The target, a TRAM domain-containing protein from Actinomycetes: MSAVLDGLHPAPGERIADLYAGAGLFTVPLARAVGPEGSVLSVEGAPGTSRDARRNLHGQDHVSIVQGRVDAVLGRWSEPLDAVLLDPPRAGAGKKVVRQIVQARPRAVGYVSCDPASFARDLGYFLAAGWSLDTLRVLDLYPHTHHMESFARLLPPPA

The starting binder, a nanobody: EVQLVESGGGLVQPGGSLRLSCAASGRSISRYPMAWFRQAPGQEREFVAGITALGSVILYADSVRGRFTNSRDNSKNTLYLQMNSLRAEDTAVYYCAASDSSRNYLSLDEEEFDYWGQGTLVTVSS

Predicted structure:
């Protein structure tokens, strides 16, 4: 948990997207970090999972929960984002989602990955857009599974 | 239980404008996220625009962004869709929908909306 937040470094007043947010595991601490002057956009495709996030985030007016495919939601979103966190499924985020994130011009992207192949493919899309891999760490977010997660911080090209 | 009635549909030339209204009764819309969907003949119903109960998020289908404006007037218990620069592709039955969910929740999926109007027809033809 703290490794992801430390890597993304959310600050008060920022607008941050939590993509593939699930039940809001990262949305809650992100919302606390940006505070009431900031905002969090939490996106998850599964209705049941999005409903679990609603219960966890009750009373947090600066959090917005949008249920839909990440590419569909981002395609309908036009505001800038200060930072983006994504935790995509094994298939990865894909070229379209990566392009949409790049177009939002965030200062940093945090990528939580459970699959090295899809991560490498998505990283390739970021690199082609001029982004760089700043850090890569191994995490143990789900200790009751035999799966290891990684966290990558990606930075935009220099201005 | 909320009841929704759309109005404002009609025949308009390409490039013209229409304003759709969705009048609600039974309950205040100020508590519920709402959306517009549309269905052209032979097509699946598609998301057009959505707005959270607080108005904190307003989303638009890519095909209508810049041309349509989704807004709510809680004092009149009414949701509006201002449609400008209309094209033939906008011809459809337009539906208003409301979700019985939390104020900061919005879904793109029609299955997540609990209350629906009967629809209003918009025809854009030269």
């Amino acid at each position: 948990m703290s490794a992801v937040l430390d890597g993304l470094h959310p600050a008060p007043g920022e607008r941050i997207a939590d993509l593939y947010a699930g039940a809001g595991l990262f949305t809650v601490p992100l919302a606390r970090a940006v505070g009431p002057e900031g905002s969090v956009l939490s996106v998850e495709g599964a209705p049941g999972t999005s409903r679990d996030a609603r219960r966890n985030l009750h009373g947090q007016d600066h959090v917005s929960i949008v249920q839909g495919r990440v590419d569909a939601v981002l395609g309908r979103w036009s505001e800038p984002l200060d930072a983006v966190l994504l935790d995509p499924p094994r298939a990865g985020a894909g070229k379209k989602v990566v392009r949409q994130i790049v177009q939002a011009r965030p200062r940093a992207v945090g990528y939580v990955s459970c699959d090295p192949a899809s991560f490498a493919r998505d990283l390739g899309y970021f690199l082609a857009a001029g982004w760089s891999l700043d850090t890569l760490r191994v995490l143990d977010l789900y200790p009751h599974t035999h799966h290891m997660e990684s966290f990558a911080r990606l930075l935009p090209p220099p201005a | 239980e909320v009841q929704l009635v759309e109005s404002g549909g009609g025949l308009v030339q390409p490039g013209g404008s229409l304003r759709l209204s969705c009048a609600a009764s039974g309950r205040s819309i100020s508590r519920y996220p709402m959306a517009w969907f549309r269905q052209a003949p032979g097509q699946e119903r598609e998301f057009v625009a959505g707005i959270t109960a607080l108005g904190s998020v307003i989303l638009y289908a890519d095909s209508v962004r810049g041309r349509f404006t989704n807004s709510r007037d809680n004092s009149k218990n009414t949701l509006y869709l201002q449609m400008n620069s209309l094209r033939a592709e906008d011809t459809a039955v337009y539906y208003c929908a409301a979700s019985d969910s939390s104020r900061n929740y919005l879904s793109l999926d029609e299955e997540e909306f609990d209350y629906w109007g009967q629809g209003t027809l918009v025809t854009v033809s030269s």

The site centers on a target strand running from Val63 to Gln67. It is flanked by the target's helical residues Pro47, Ser50, Arg51 and Arg54, and by a second helical patch including Ala72, Val73 and Arg76. Numbering is sequential along each chain, not by an antibody scheme. All structures here are computer models, and their effects on binding are predicted rather than measured.

## Round 1: Position 101

What does Ser101→Pro do in the binder's CDR3 loop, where serine makes no lasting contact with the target? Predicted binding is about the same, so the starting design stays. Proline finds no steady partner either, although binder Tyr60 gains a backbone hydrogen bond with target Arg76.

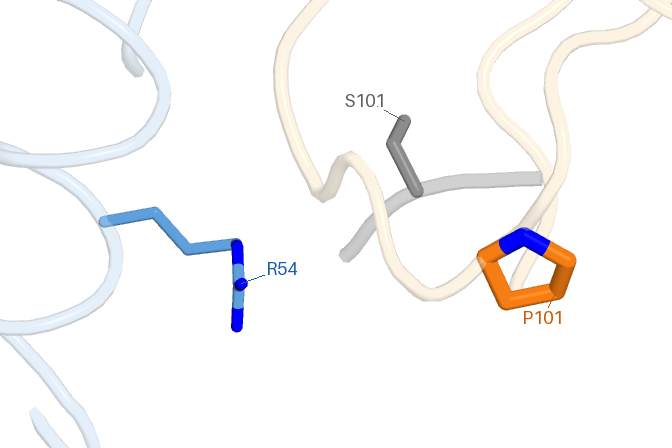
Ser101→Pro near target Arg54, with the old side chain gray, the new one orange and the target blue. Only one of the repeated predictions is pictured each time, with dashes for its possible hydrogen bonds; only those that persist from model to model count as bonds in the text.

## Round 2: Positions 57 and 104

Binder Val57 rests against target Ser64 and Trp77, while Asn104 hydrogen-bonds to the target backbone at Gln60, Val63 and Ile65. How do Val57→Leu and Asn104→Phe fare together? The pair is predicted to bind worse and is dropped. Leucine keeps valine's partners. Phenylalanine touches target Leu57 and Ile65 but retains only the backbone bond to Ile65. Added bulk may be the trouble, at either position.

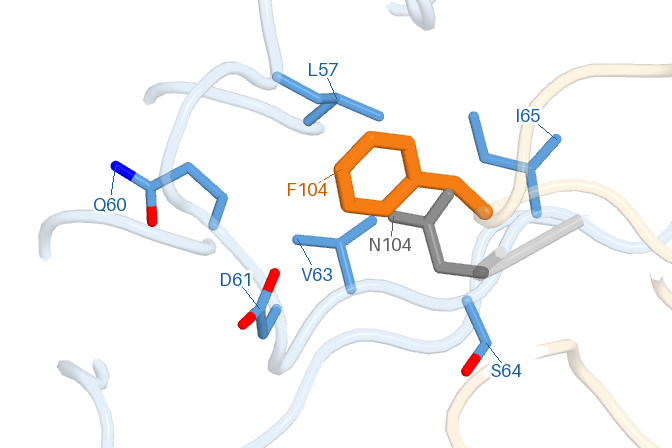
Asn104→Phe among target Leu57, Gln60, Val63 and Ile65.

## Round 3: Positions 102 and 105

Binder Ser102 has no steady partner, and Tyr105 lies against target Ser50, Ile65 and Gln67. What follows from Ser102→Glu with Tyr105→Asp? This variant comes out ahead in the prediction and becomes the best design so far. Glu102 leans on target Arg54, while Asp105 forms a salt bridge with that arginine and a hydrogen bond to the backbone of target Ile65. Negative charge probably suits this basic patch, though the round cannot divide the credit.

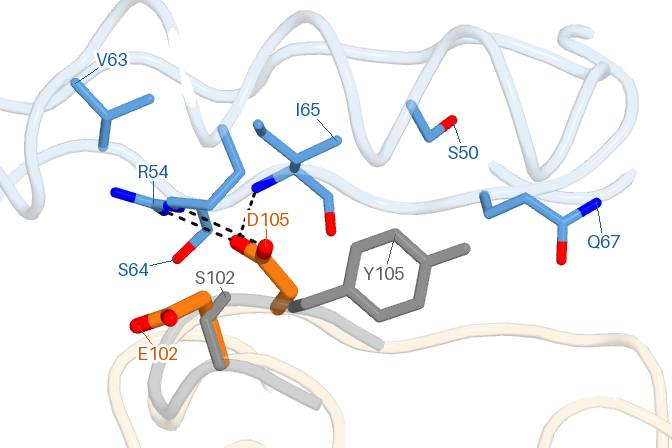
Ser102→Glu and Tyr105→Asp with target Ser50, Arg54, Ile65 and Gln67.

## Round 4: Position 105

Does length matter when Asp105→Glu extends the acid that links target Arg54 and Ile65? The variant scores below the best design so far, and aspartate stays. Glutamate keeps the salt bridge but loses the hydrogen bond to Ile65, suggesting that the shorter side chain is better placed to make both.

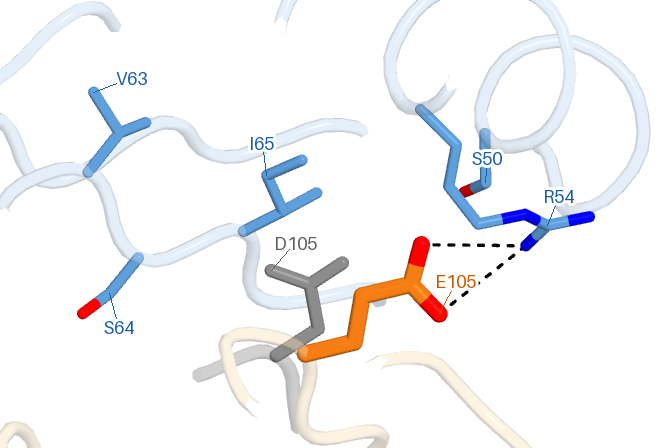
Asp105→Glu beside target Arg54 and Ile65.

## Round 5: Position 54

In the binder's CDR2 loop, Leu54 touches target Asp61. What is the effect of Leu54→Phe? It is predicted to be harmful and is not kept. The ring still meets Asp61, but binder Arg103 loses a salt bridge to that residue, and binder Asn104 loses its bond to target Val63. The larger group may disturb its neighbors.

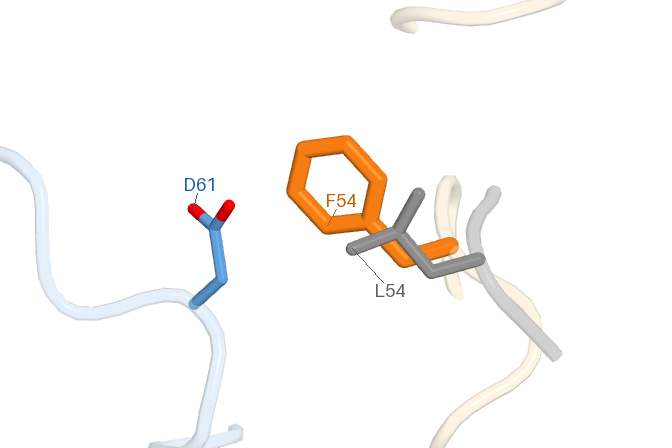
Leu54→Phe beside target Asp61.

## Round 6: Position 104

Binder Asn104 now hydrogen-bonds with target Asp61, Val63 and Ser64. How does the site respond to Asn104→Arg? The variant is predicted to bind far worse and is discarded. It has no reliable modelled placement, so its contacts are unknown. A long, positive side chain near target Arg54 is a plausible cause.

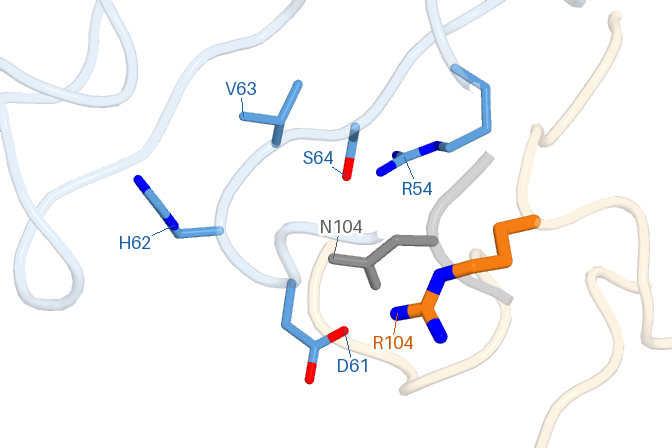
Asn104→Arg laid onto the earlier pose, near target Arg54, Asp61 and Ser64.

## Round 7: Position 58

What comes of Ile58→Leu, at a CDR2 residue that only grazes target Arg76? The mutation is predicted to stabilize the complex and is carried forward. Leucine's contact is just as faint, while binder Arg65 gains one with target Ser78. The contacts do not clearly explain the gain.

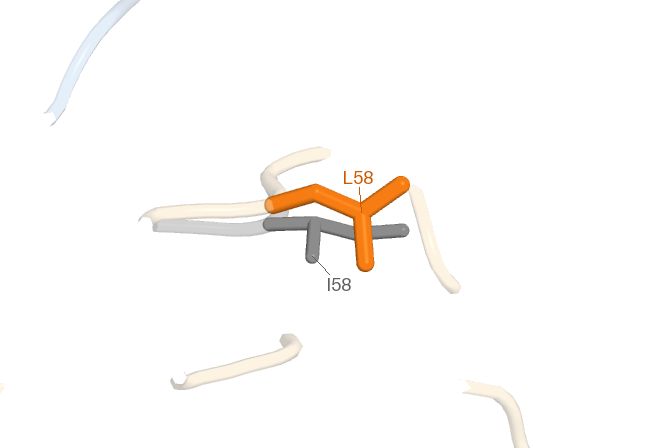
Ile58→Leu, with no target residue close enough to be drawn.

## Round 8: Position 109

Binder Asp109 hydrogen-bonds to target Gln67. What happens with Asp109→Leu? It comes out behind in the prediction, so aspartate remains. Leucine touches Gln67, as binder Glu112 now does, but its side chain cannot hydrogen-bond. The target's amide seems to prefer a polar partner here.

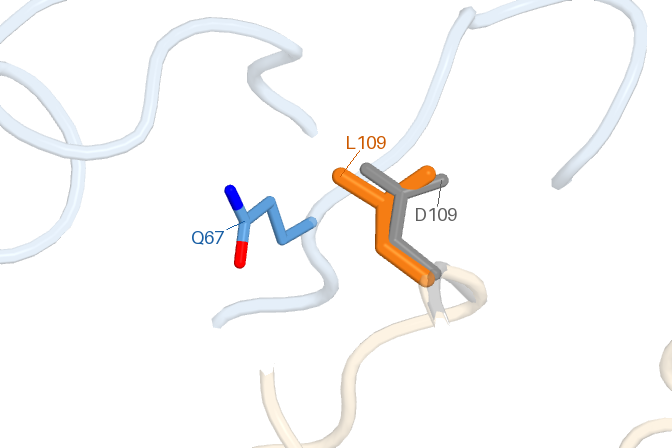
Asp109→Leu beside target Gln67.

## Round 9: Positions 59 and 107

Binder Leu59 sits against target Arg76 and Trp77, and binder Ser107 hydrogen-bonds to target Gln67. Where do Leu59→Thr and Ser107→Pro lead? Together they score far below the best design so far and are dropped. No dependable bound arrangement emerges. Threonine offers less nonpolar surface, while proline removes a hydroxyl and may distort the segment that pairs with the target strand. Either or both could be responsible.

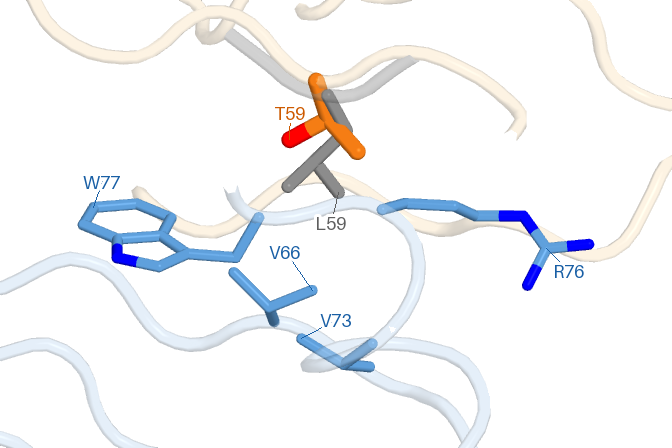
Leu59→Thr laid onto the earlier pose, near target Val66, Val73, Arg76 and Trp77.

## Round 10: Position 105

What if Asp105→Gln puts a neutral amide in place of the acid bonded to target Arg54 and Ile65? It is predicted to destabilize the complex greatly, and aspartate is retained. Glutamine hydrogen-bonds to Arg54 but makes neither the salt bridge nor the bond to Ile65. Since the similarly sized glutamate costs less, charge probably matters as well as length.

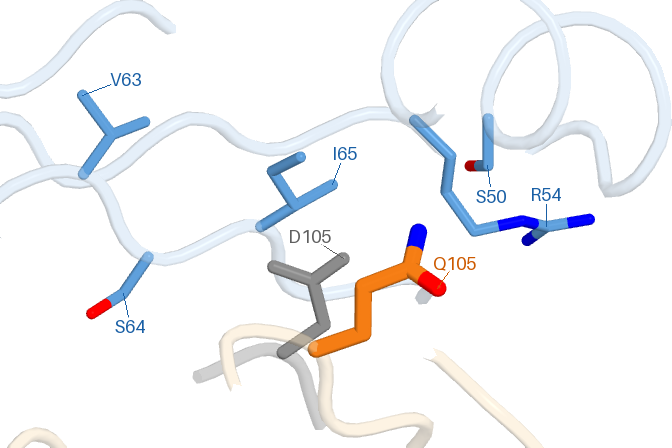
Asp105→Gln beside target Arg54 and Ile65.

## Round 11: Position 56

Binder Ser56 hydrogen-bonds to target Ser64. Does Ser56→Thr make a difference? It is predicted to be harmless but no help, so serine stays. Threonine only brushes Ser64, which suggests that this hydrogen bond contributes little.

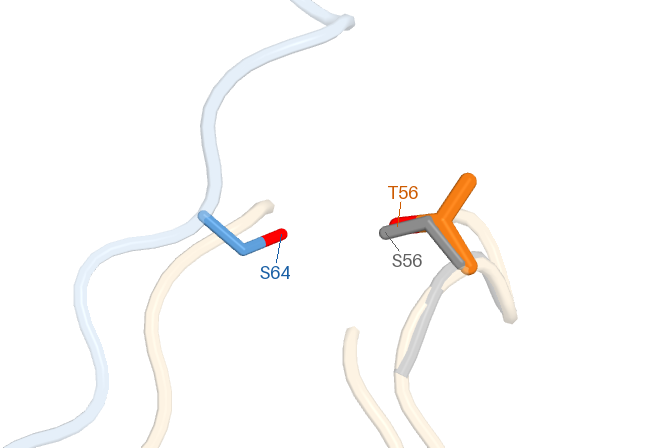
Ser56→Thr beside target Ser64.

## Round 12: Position 103

How does Arg103→His fare, given that the arginine has only a glancing contact with target Asp61? The variant is predicted to bind worse and is set aside. Histidine meets target Arg51 instead, while binder Glu102 leaves target Arg54 and binder Asn104 loses its bond to Asp61. The arginine may help position the loop despite touching so little.

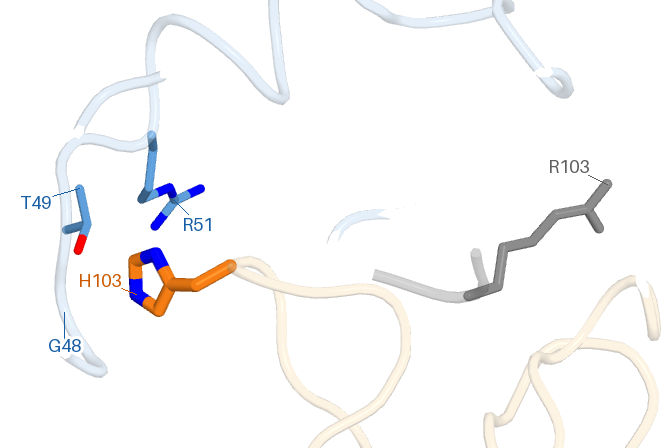
Arg103→His near target Gly48, Thr49 and Arg51, with the old binder laid onto the new pose.

## Round 13: Position 104

The side chain of binder Asn104 hydrogen-bonds with target Asp61, Val63 and Ser64. What does Asn104→Glu do? It comes out about level in the prediction, and asparagine is kept. Only the bond from its own backbone to Ser64 survives. The side-chain bonds thus appear dispensable, and arginine's earlier penalty more likely reflects charge or size.

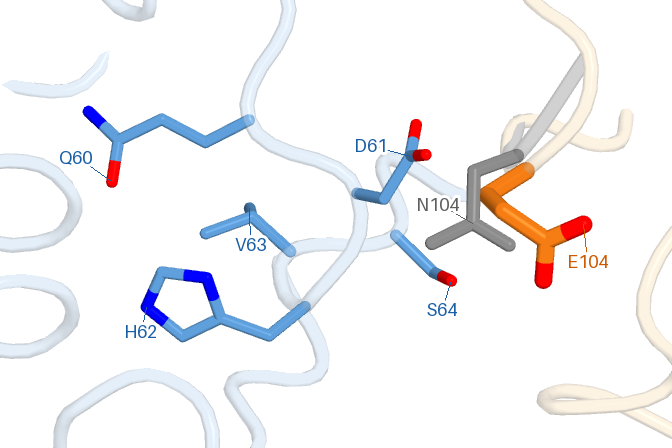
Asn104→Glu beside target Asp61, Val63 and Ser64.

## Round 14: Position 101

Binder Ser101 still lacks a steady target contact. What results from Ser101→Arg? The mutation is predicted to be helpful and joins the best design so far. Arginine hydrogen-bonds to target Ser50 and the backbone of target Pro47, and lies against target Gln67. Its reach apparently brings enough new contact to outweigh the nearby positive charge of target Arg51.

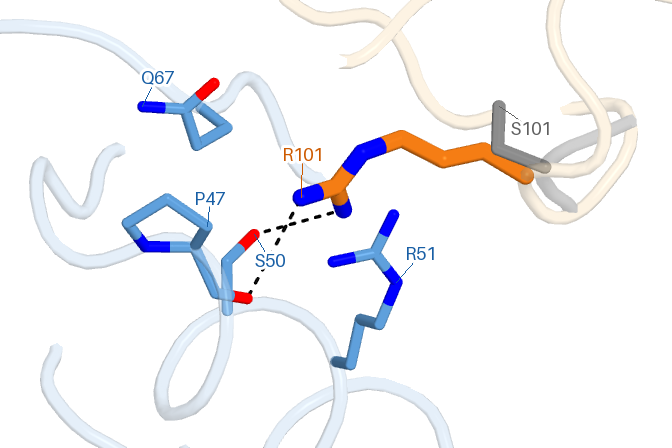
Ser101→Arg among target Pro47, Ser50, Arg51 and Gln67.

## Round 15: Position 108

Binder Leu108 pairs its backbone with target Gln67 and nestles against target Ala72, Val73 and Arg76. How is Leu108→Asp received? It falls far behind in the prediction and is rejected. The binder can no longer be placed with confidence. Burying a charge against this largely nonpolar patch is probably costly, even with an arginine nearby.

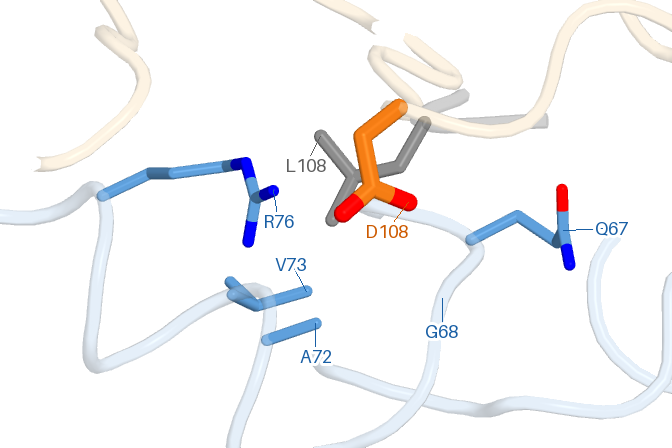
Leu108→Asp laid onto the earlier pose, near target Gln67, Ala72, Val73 and Arg76.

## Round 16: Position 107

What happens when Ser107→Thr adds a methyl group to a residue that touches and hydrogen-bonds to target Gln67? The variant scores below the best design so far, so serine remains. Threonine keeps both interactions, leaving the loss unexplained by contacts. Its branched shape may fit the loop less well.

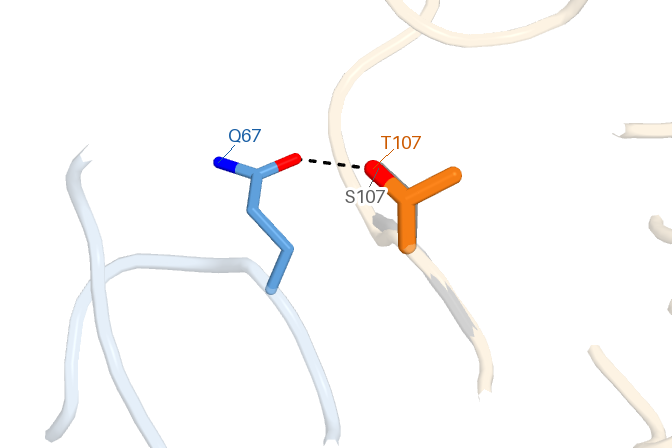
Ser107→Thr beside target Gln67.

## Round 17: Positions 101 and 102

Binder Arg101 reaches target Pro47, Ser50 and Gln67, and binder Glu102 rests on target Arg54. What do Arg101→Ser and Glu102→Ser do together? They are predicted to destabilize the complex and are not adopted. Ser101 has no lasting contact, while Ser102 still touches Arg54. Losing the arginine could account for this, as round 14 suggests, so the value of Glu102 alone stays unknown.

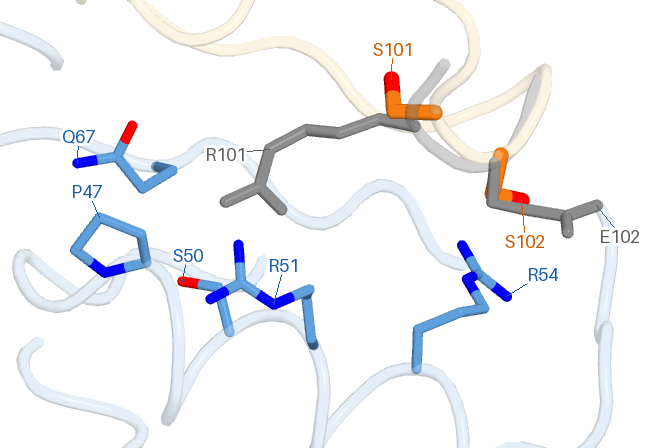
Arg101→Ser and Glu102→Ser with target Pro47, Ser50, Arg51, Arg54 and Gln67.

## The resulting design

The best design overall carries Ile58→Leu, Ser101→Arg, Ser102→Glu and Tyr105→Asp. It is predicted to bind far better than the starting nanobody, with a confidently modelled interface.

Its sequence: EVQLVESGGGLVQPGGSLRLSCAASGRSISRYPMAWFRQAPGQEREFVAGITALGSVLLYADSVRGRFTNSRDNSKNTLYLQMNSLRAEDTAVYYCAASDRERNDLSLDEEEFDYWGQGTLVTVSS

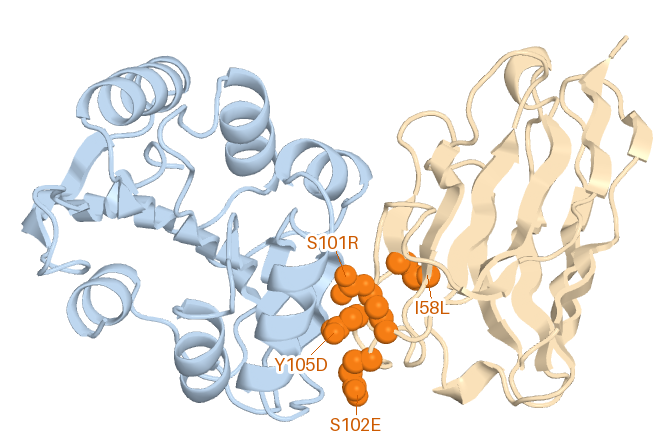
The whole final complex, with the target pale blue, the binder pale orange and the side chains that differ from the start as orange spheres.

## What this target wants

The predictions favor a CDR3 whose backbone, at Leu106 and Leu108, pairs with the target strand at Ile65 and Gln67. Around that pairing, they favor a short acid at binder position 105 for target Arg54, arginine at 101 to reach target Pro47 and Ser50, and a nonpolar side chain at 108 for target Ala72 and Val73. Target Gln67 appears best served by small polar partners, the binder's Ser107 and Asp109. Binder Phe47, Val57 and Leu59 cover target Arg76 and Trp77, and binder Glu112 forms a salt bridge with target Arg51, though none is tested alone.

The predictions also prefer leucine at binder position 58 and arginine at 103, despite their scant contact. They argue against an aromatic ring at 54, arginine at 104, a longer or neutral replacement for Asp105, branching at 107, an acid at 108 and a nonpolar side chain at 109.